A tyrosine, bordered by a hydrophobic strand and several acidic side chains, marks this site on a bacterial 4-amino-4-deoxychorismate synthase/anthranilate synthase (subunit II). Facing it is a 64-residue minibinder with two helices. All structures and binding effects here are computed rather than measured, and they may be mistaken.

The target: MIVLIDNYDSFTYNLYQFVGAYEKDIRVIRNDKITAEELLKLNPDKIILSPGPKTPDAAGHCLDIIRKVSGRIPILGVCLGHQCIGQAFGGQVIHAKELYHGKCSNISLVKNELFRDMDLNLEVARYHSLVVEYTTLPDCFDVLAMTDEGEIMAMKHKTHLTYGLQFHPESILTPNGKKIIENFVNMACEEV

The starting binder: MSERERYLAEIERIYRRVVRLNRLMRRFPSKAPELKPKAVPAFMEYVEVDIELQEDEKRERAAQ

Here is the predicted structure of the unmutated complex.
Amino acid sequence: MIVLIDNYDSFTYNLYQFVGAYEKDIRVIRNDKITAEELLKLNPDKIILSPGPKTPDAAGHCLDIIRKVSGRIPILGVCLGHQCIGQAFGGQVIHAKELYHGKCSNISLVKNELFRDMDLNLEVARYHSLVVEYTTLPDCFDVLAMTDEGEIMAMKHKTHLTYGLQFHPESILTPNGKKIIENFVNMACEEV
Amino acid sequence: MSERERYLAEIERIYRRVVRLNRLMRRFPSKAPELKPKAVPAFMEYVEVDIELQEDEKRERAAQ
Repeated sequence: MIVLIDNYDSFTYNLYQFVGAYEKDIRVIRNDKITAEELLKLNPDKIILSPGPKTPDAAGHCLDIIRKVSGRIPILGVCLGHQCIGQAFGGQVIHAKELYHGKCSNISLVKNELFRDMDLNLEVARYHSLVVEYTTLPDCFDVLAMTDEGEIMAMKHKTHLTYGLQFHPESILTPNGKKIIENFVNMACEEV
Repeated sequence: MSERERYLAEIERIYRRVVRLNRLMRRFPSKAPELKPKAVPAFMEYVEVDIELQEDEKRERAAQ
């Protein structure tokens, strides 16, 4: 069973559909309708944090969920969810160089299980005005992709199955984005 | 030295530089404007060599 934490996102339906191709038992829960403790009791196989408006401070329980659940249950954060992951571990969320509204960037991905069996040179859709600041990124993260201007596009916690993507794998403008979702959904869970 | 061994050695060298630059920026935030222009290209070089290694390994597996 996968929990999709909905950050009141206009595109949550697209993310739900991509996950649904690989896992049928999906529970969509708004970011303010479940606590970290309730989520641990529910014990999902995986958690996905959706895109959404505003900032990590305004994303309901997302920061607390990440702080308490990371390392116990695999987490994938998309756009706002990625920013919540960075901030939960002490990173700074700052304004992007530009406002990205349906624009694409070409990125190169560091080898990782999240990107298994796909082309590591990828065109990605961006819909954001905020980024996790590279220069203050906590040492517990590896950067998996960055723009030429130094904006983080993907990251992984060094010892937890906790991943962040600044871009939108669920967008039609991100070719092969569903492969990333497949890889996360089919990924082995945290070991005891 | 084989081509794979050369790539592995180069990846290790570049990775150590990326890690060092990242830790310096985190430890000394006032130096971040000086260090970021070095760290971003170092990361780009790291990812390029890492991809080249993966493509070479794929070609070698396909030829077997």

Every swap is made in the binder, and each variant is compared with the parent sequence, the best design so far.

Does swapping arginine 23 to aspartate and valine 47 to methionine leave binding intact? Arg23, on the first helix, sits near the target's like-charged Lys158, while Val47, on the second, rests against target Ser108, Leu109 and Val110. No, predicted binding is badly impaired. No reliable pose emerges, perhaps because methionine is too long for the spot, though either swap could be responsible.

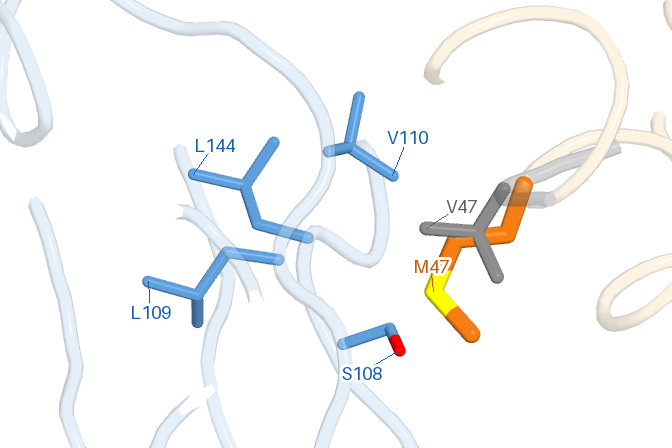
Valine 47 to methionine near target Ser108, Leu109, Val110 and Leu144, with the old side chain gray, the new one orange and target residues blue. Here and below, any dashes link polar atoms that lie close in one sampled model; the text counts only contacts that most of the models share.

Aspartate 50 to asparagine: good idea or bad idea? Asp50 hydrogen-bonds to the backbone of target Lys111. Good idea: predicted affinity rises sharply, and this becomes the parent sequence. Asn50 only grazes target Val110 and Lys111, and the binder's Gln54 stops leaning on that lysine. On the first helix, however, Tyr15 now engages target Asp142, and Arg23 meets target Asp139. Shedding a negative charge may suit this acidic site, since the local contacts alone don't explain the gain.

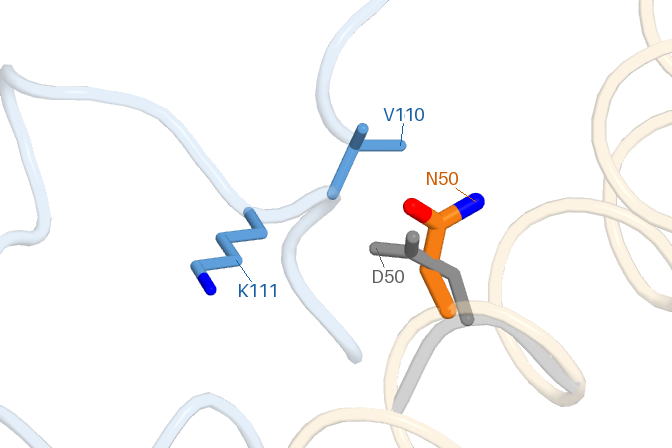
Aspartate 50 to asparagine, beside target Val110 and Lys111.

How do valine 19 to aspartate and valine 47 to alanine alter the interaction? Val19 just brushes target Asp139, and Val47 lies along target Ser108 to Val110. The modelled interaction is enhanced, and both swaps carry forward. Asp19 forms a salt bridge with target Lys158, despite the target's nearby Asp142, while Ala47 touches only target Ser108. The binder's Asn50 and Gln54 gain hydrogen bonds to the target backbone. The salt bridge, a closer-seated second helix or both could account for it.

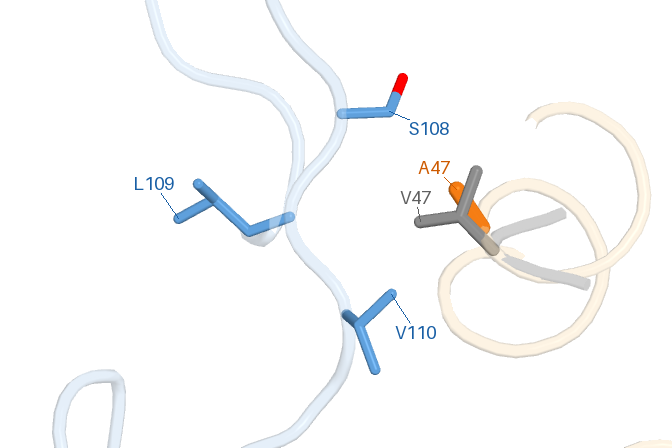
Valine 47 to alanine, with target Ser108, Leu109 and Val110.

Does binding survive alanine 39 to histidine plus lysine 58 to proline? Ala39 sits against the site's tyrosine, Tyr134, and Lys58 has no lasting contact. No, it is predicted to suffer severely, and the binder finds no dependable placement. Histidine may crowd the tyrosine, and proline may disrupt the second helix.

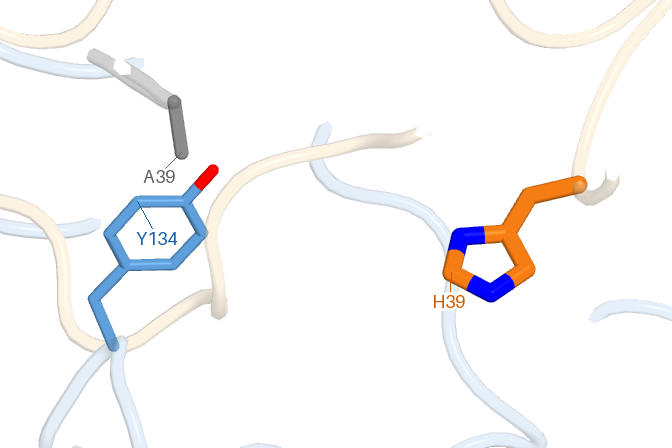
Alanine 39 to histidine by target Tyr134, overlaid on the parent's pose.

Is it a good idea to swap arginine 26 to asparagine and valine 40 to alanine? Arg26 touches target Thr136 and Pro138, hydrogen-bonding to the threonine's backbone, while Val40 nestles among target Tyr134, Met146 and Gly150. Bad idea; computed binding drops steeply, with no convincing pose. Both side chains get shorter, so each helix may lose some grip.

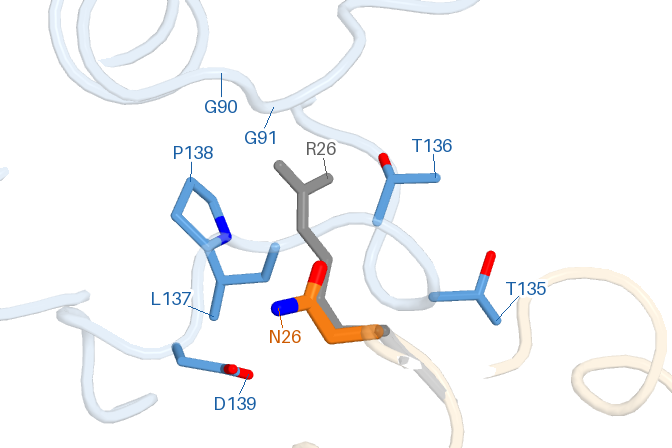
Arginine 26 to asparagine, laid onto the parent's pose near target Gly90, Gly91 and Thr135 to Asp139.

What do methionine 25 to tyrosine and lysine 36 to arginine do to the interaction? Both original residues lie against target Tyr134 and Thr135. The predicted interaction is greatly diminished. There is no trustworthy arrangement to inspect, but two bulkier groups may be more than this shared patch can accommodate.

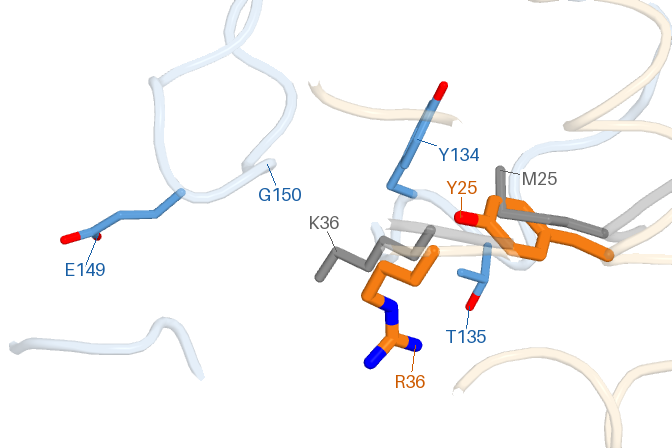
Methionine 25 to tyrosine and lysine 36 to arginine, around target Tyr134, Thr135, Glu149 and Gly150.

Is binding preserved with phenylalanine 43 to glutamine and asparagine 50 to alanine? Phe43 covers target Val110 and the strand from Val143 to Met146. Asn50 touches target Val110 and Lys111 and bonds to the lysine's backbone. No, modelled binding is far weaker, and the pose becomes uncertain. Trading a ring for a polar amide on a greasy surface is a plausible cause, although alanine also gives up a hydrogen-bonding side chain.

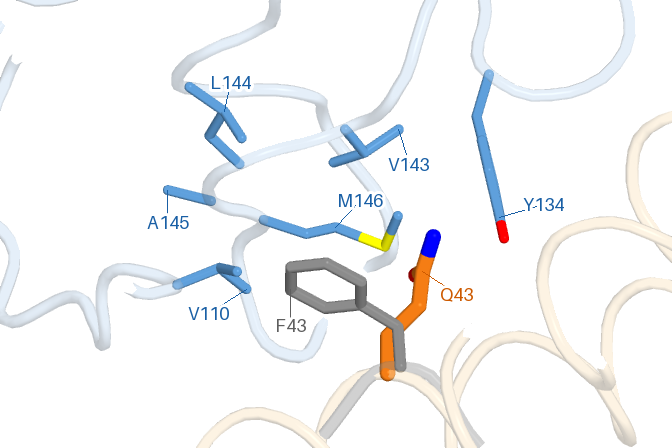
Phenylalanine 43 to glutamine on the parent's pose, with target Val110, Tyr134 and Val143 to Met146.

Alanine 47 to phenylalanine: a good move or a bad one? Ala47 touches only target Ser108. A bad one, as expected affinity falls a long way. The ring adds contacts with target Val110 and Leu144 to Met146, but the binder's Asp19 loses its salt bridge and its Tyr15 no longer rests on target Asp142. Bulk here probably shifts the whole binder, so more contact in one place can mean a poorer fit overall.

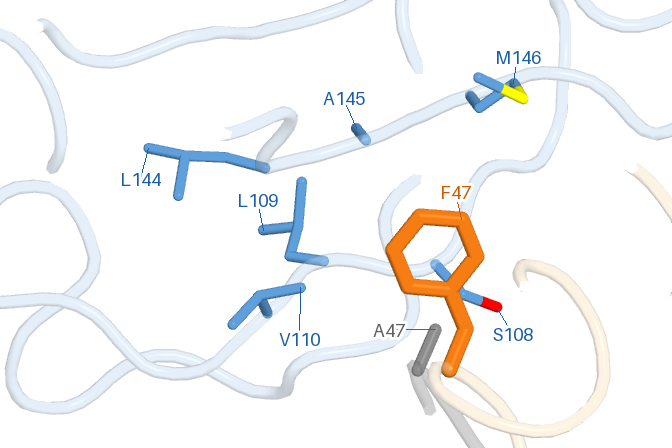
Alanine 47 to phenylalanine, among target Ser108 to Val110 and Leu144 to Met146.

How does the interaction respond to arginine 23 to glutamine with glutamate 57 to arginine? Arg23 lies near target Lys158, and Glu57 forms a salt bridge with target Lys111. It is much weaker in the prediction, which settles on no clear pose. Reversing the charge at position 57 probably turns attraction into repulsion, though the other swap may contribute.

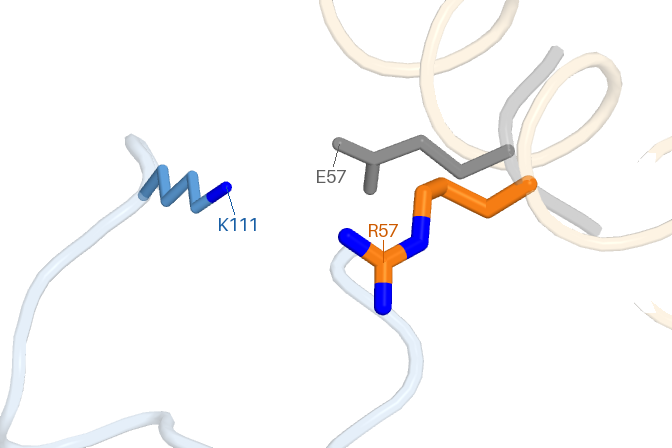
Glutamate 57 to arginine beside target Lys111, superimposed on the parent's pose.

Do tyrosine 46 to glutamate and lysine 58 to arginine leave binding intact? Tyr46 leans on target Val110, while Lys58 has no regular partner. No, computed binding is heavily impaired, and the binder cannot be placed with confidence. Lysine to arginine is a mild change, so suspicion falls on the new charge beside a hydrophobic valine, but the pair doesn't prove it.

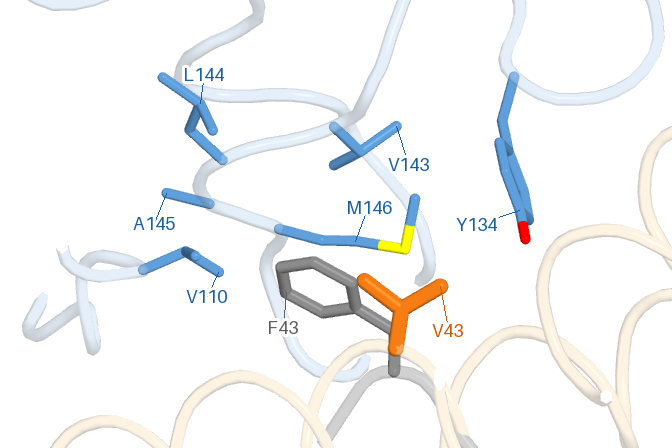
Tyrosine 46 to glutamate next to target Val110, shown on the parent's pose.

What about phenylalanine 43 to valine and glutamine 54 to aspartate, good idea or bad? Phe43 spans the target's hydrophobic strand, and Gln54 hydrogen-bonds to the backbone of target Met118 and Leu120. Bad idea; predicted binding plunges. Val43 reaches only target Val143 and Met146. Asp54 gains a salt bridge with target Lys111, but the binder loses its backbone bonds from positions 50 and 54. The new charge pair apparently cannot repay those losses and the thinner packing.

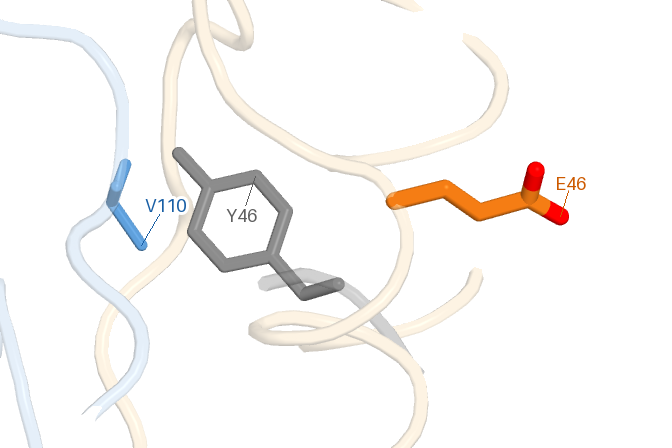
Phenylalanine 43 to valine, facing target Val110, Tyr134 and Val143 to Met146.

How does glutamine 54 to methionine, on its own, change the interaction? Besides bonding to the target backbone, Gln54 rests against target Leu120. The computed interaction is sharply reduced. Met54 still touches that leucine, but the hydrogen bonds vanish, as does the one from the binder's Asn50. Since the two side chains are similar in size, the amide seems to be what matters.

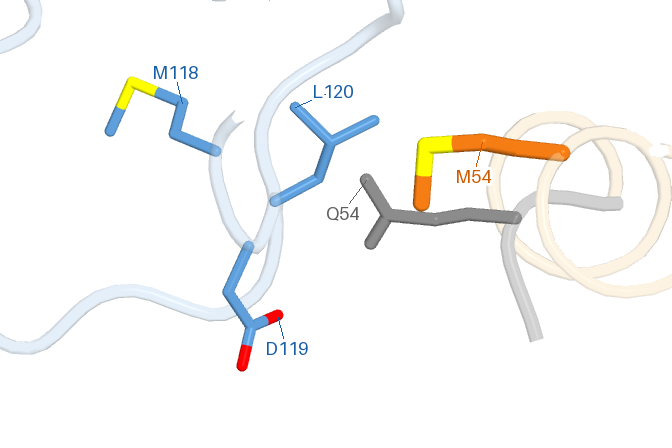
Glutamine 54 to methionine, alongside target Met118, Asp119 and Leu120.

Does binding hold up under aspartate 19 to asparagine and asparagine 50 to aspartate? Asp19 pairs with target Lys158, and Asn50 sits against target Val110 and Lys111. No, it is predicted to weaken greatly. Asn19 has no stable contact, and although Asp50 keeps the bond to the backbone of target Lys111, the binder's Gln54 loses its own backbone bonds. Net charge is unchanged, which suggests that where the charge sits is important.

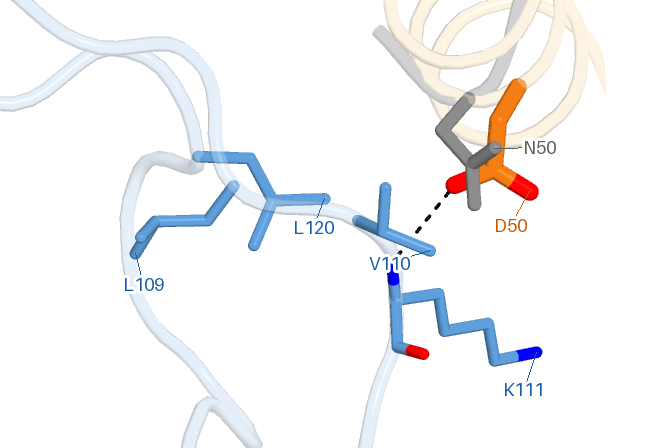
Asparagine 50 to aspartate, near target Leu109, Val110, Lys111 and Leu120.

Is tyrosine 15 to alanine good or bad for binding? Tyr15 lies against target Asp142 and hydrogen-bonds to it. Bad; modelled binding drops, though less steeply than in the previous variant. Ala15 makes no steady contact, and the binder's Arg26 and Met44 lose contacts too. The tyrosine may help hold both helices in position.

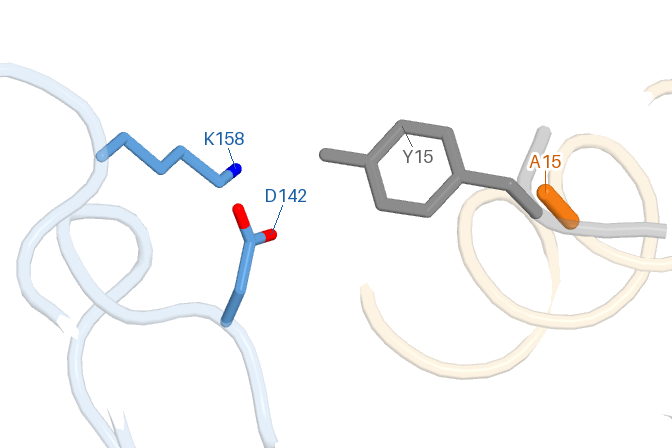
Tyrosine 15 to alanine, with target Asp142 and Lys158.

What happens to the interaction with asparagine 22 to glutamine and serine 30 to glycine? Asn22 touches and hydrogen-bonds to target Tyr134, whereas Ser30 has no consistent contact. The predicted interaction is strengthened, and both swaps join the parent sequence. Gln22 bonds instead to the backbone of target Phe141, Gly30 stays clear of the target, and the binder's Lys36 leaves target Tyr134. The longer amide may reach a better partner, or glycine may ease the turn between the helices.

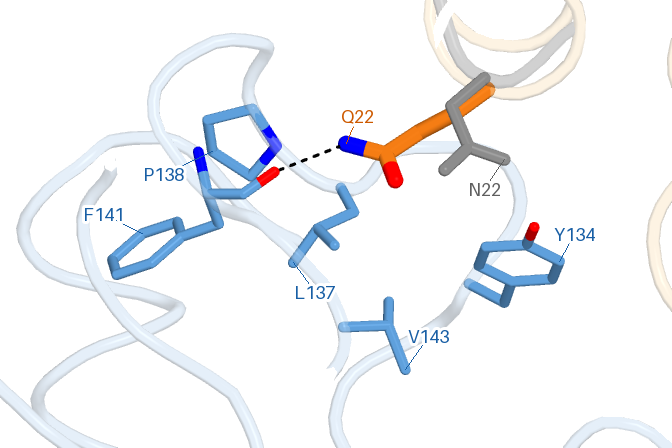
Asparagine 22 to glutamine, amid target Tyr134, Leu137, Pro138, Phe141 and Val143.

Is binding left intact by alanine 9 to arginine and aspartate 56 to threonine? Neither original residue keeps contact with the target. Yes, predicted binding is essentially untouched, and the parent sequence stays as it is. The new side chains find no partners either, which probably explains why they matter so little.

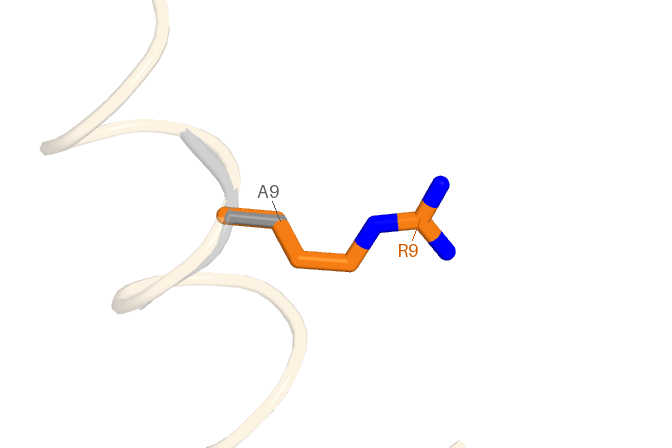
Alanine 9 to arginine, with no target residue close enough to draw.

Tyrosine 46 to glutamate with isoleucine 51 to arginine: good idea or bad idea? Tyr46 covers target Val110, and Ile51 fits against target Ser108 and Leu120. Bad idea; expected affinity falls heavily, leaving no credible pose. Both swaps put charges where uncharged side chains had packed. Glu46 also appears in an earlier weakened variant, but never alone, so its share of the blame is uncertain.

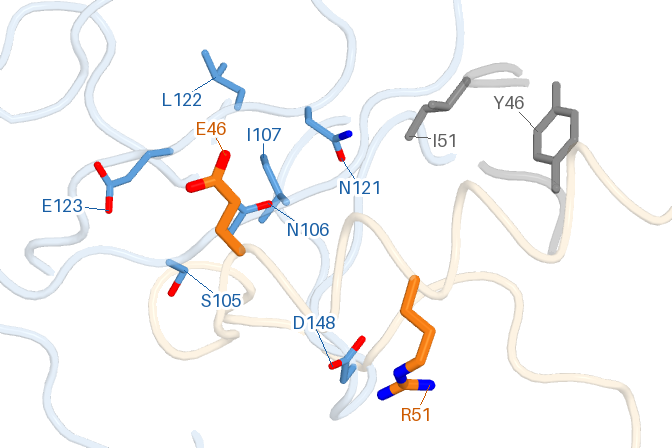
Tyrosine 46 to glutamate and isoleucine 51 to arginine on the parent's pose, with target Ser105 to Ile107, Asn121 to Glu123 and Asp148.

The best design overall is: MSERERYLAEIERIYRRVDRLQRLMRRFPGKAPELKPKAVPAFMEYAEVNIELQEDEKRERAAQ

It carries Asp19, Gln22, Gly30, Ala47 and Asn50. It is predicted to bind far better than the starting binder, with a confidently modelled interface.

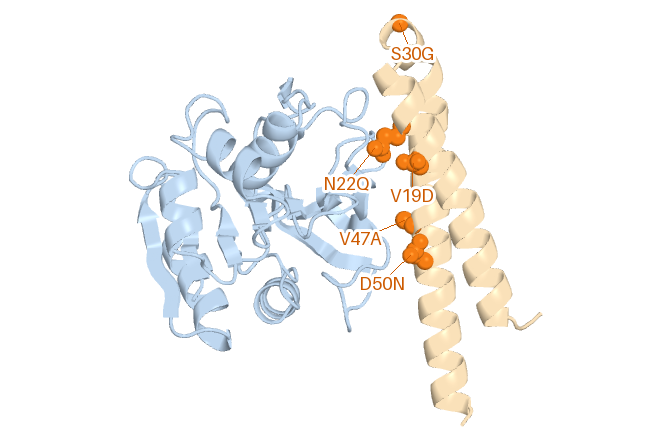
The final complex, with the target pale blue, the binder pale orange and side chains that differ from the start as orange spheres.

So what does this target want? The predictions favor a hydrophobic face on the binder's second helix, with an aromatic ring at 43 over the target's strand, Tyr46 and Ile51 beside it, and a small residue at 47. Around target Tyr134, they favor keeping the binder's Met25, Lys36, Ala39 and Val40, although those positions are only ever changed in pairs.

Around that core, the predictions favor polar groups that reach the target's backbone: neutral amides at binder positions 50 and 54, each supported by a single swap, and probably Gln22 and Arg26. The binder's Tyr15 suits target Asp142, and acids at 19 and 57 appear to suit target Lys158 and Lys111, respectively. The changes to avoid, on this computed evidence, are bulk at 47, a negative charge at 50, and losing the amide at 54 or the tyrosine at 15. Less certainly, avoid shrinking Phe43, crowding the target's tyrosine or putting charges on the hydrophobic face.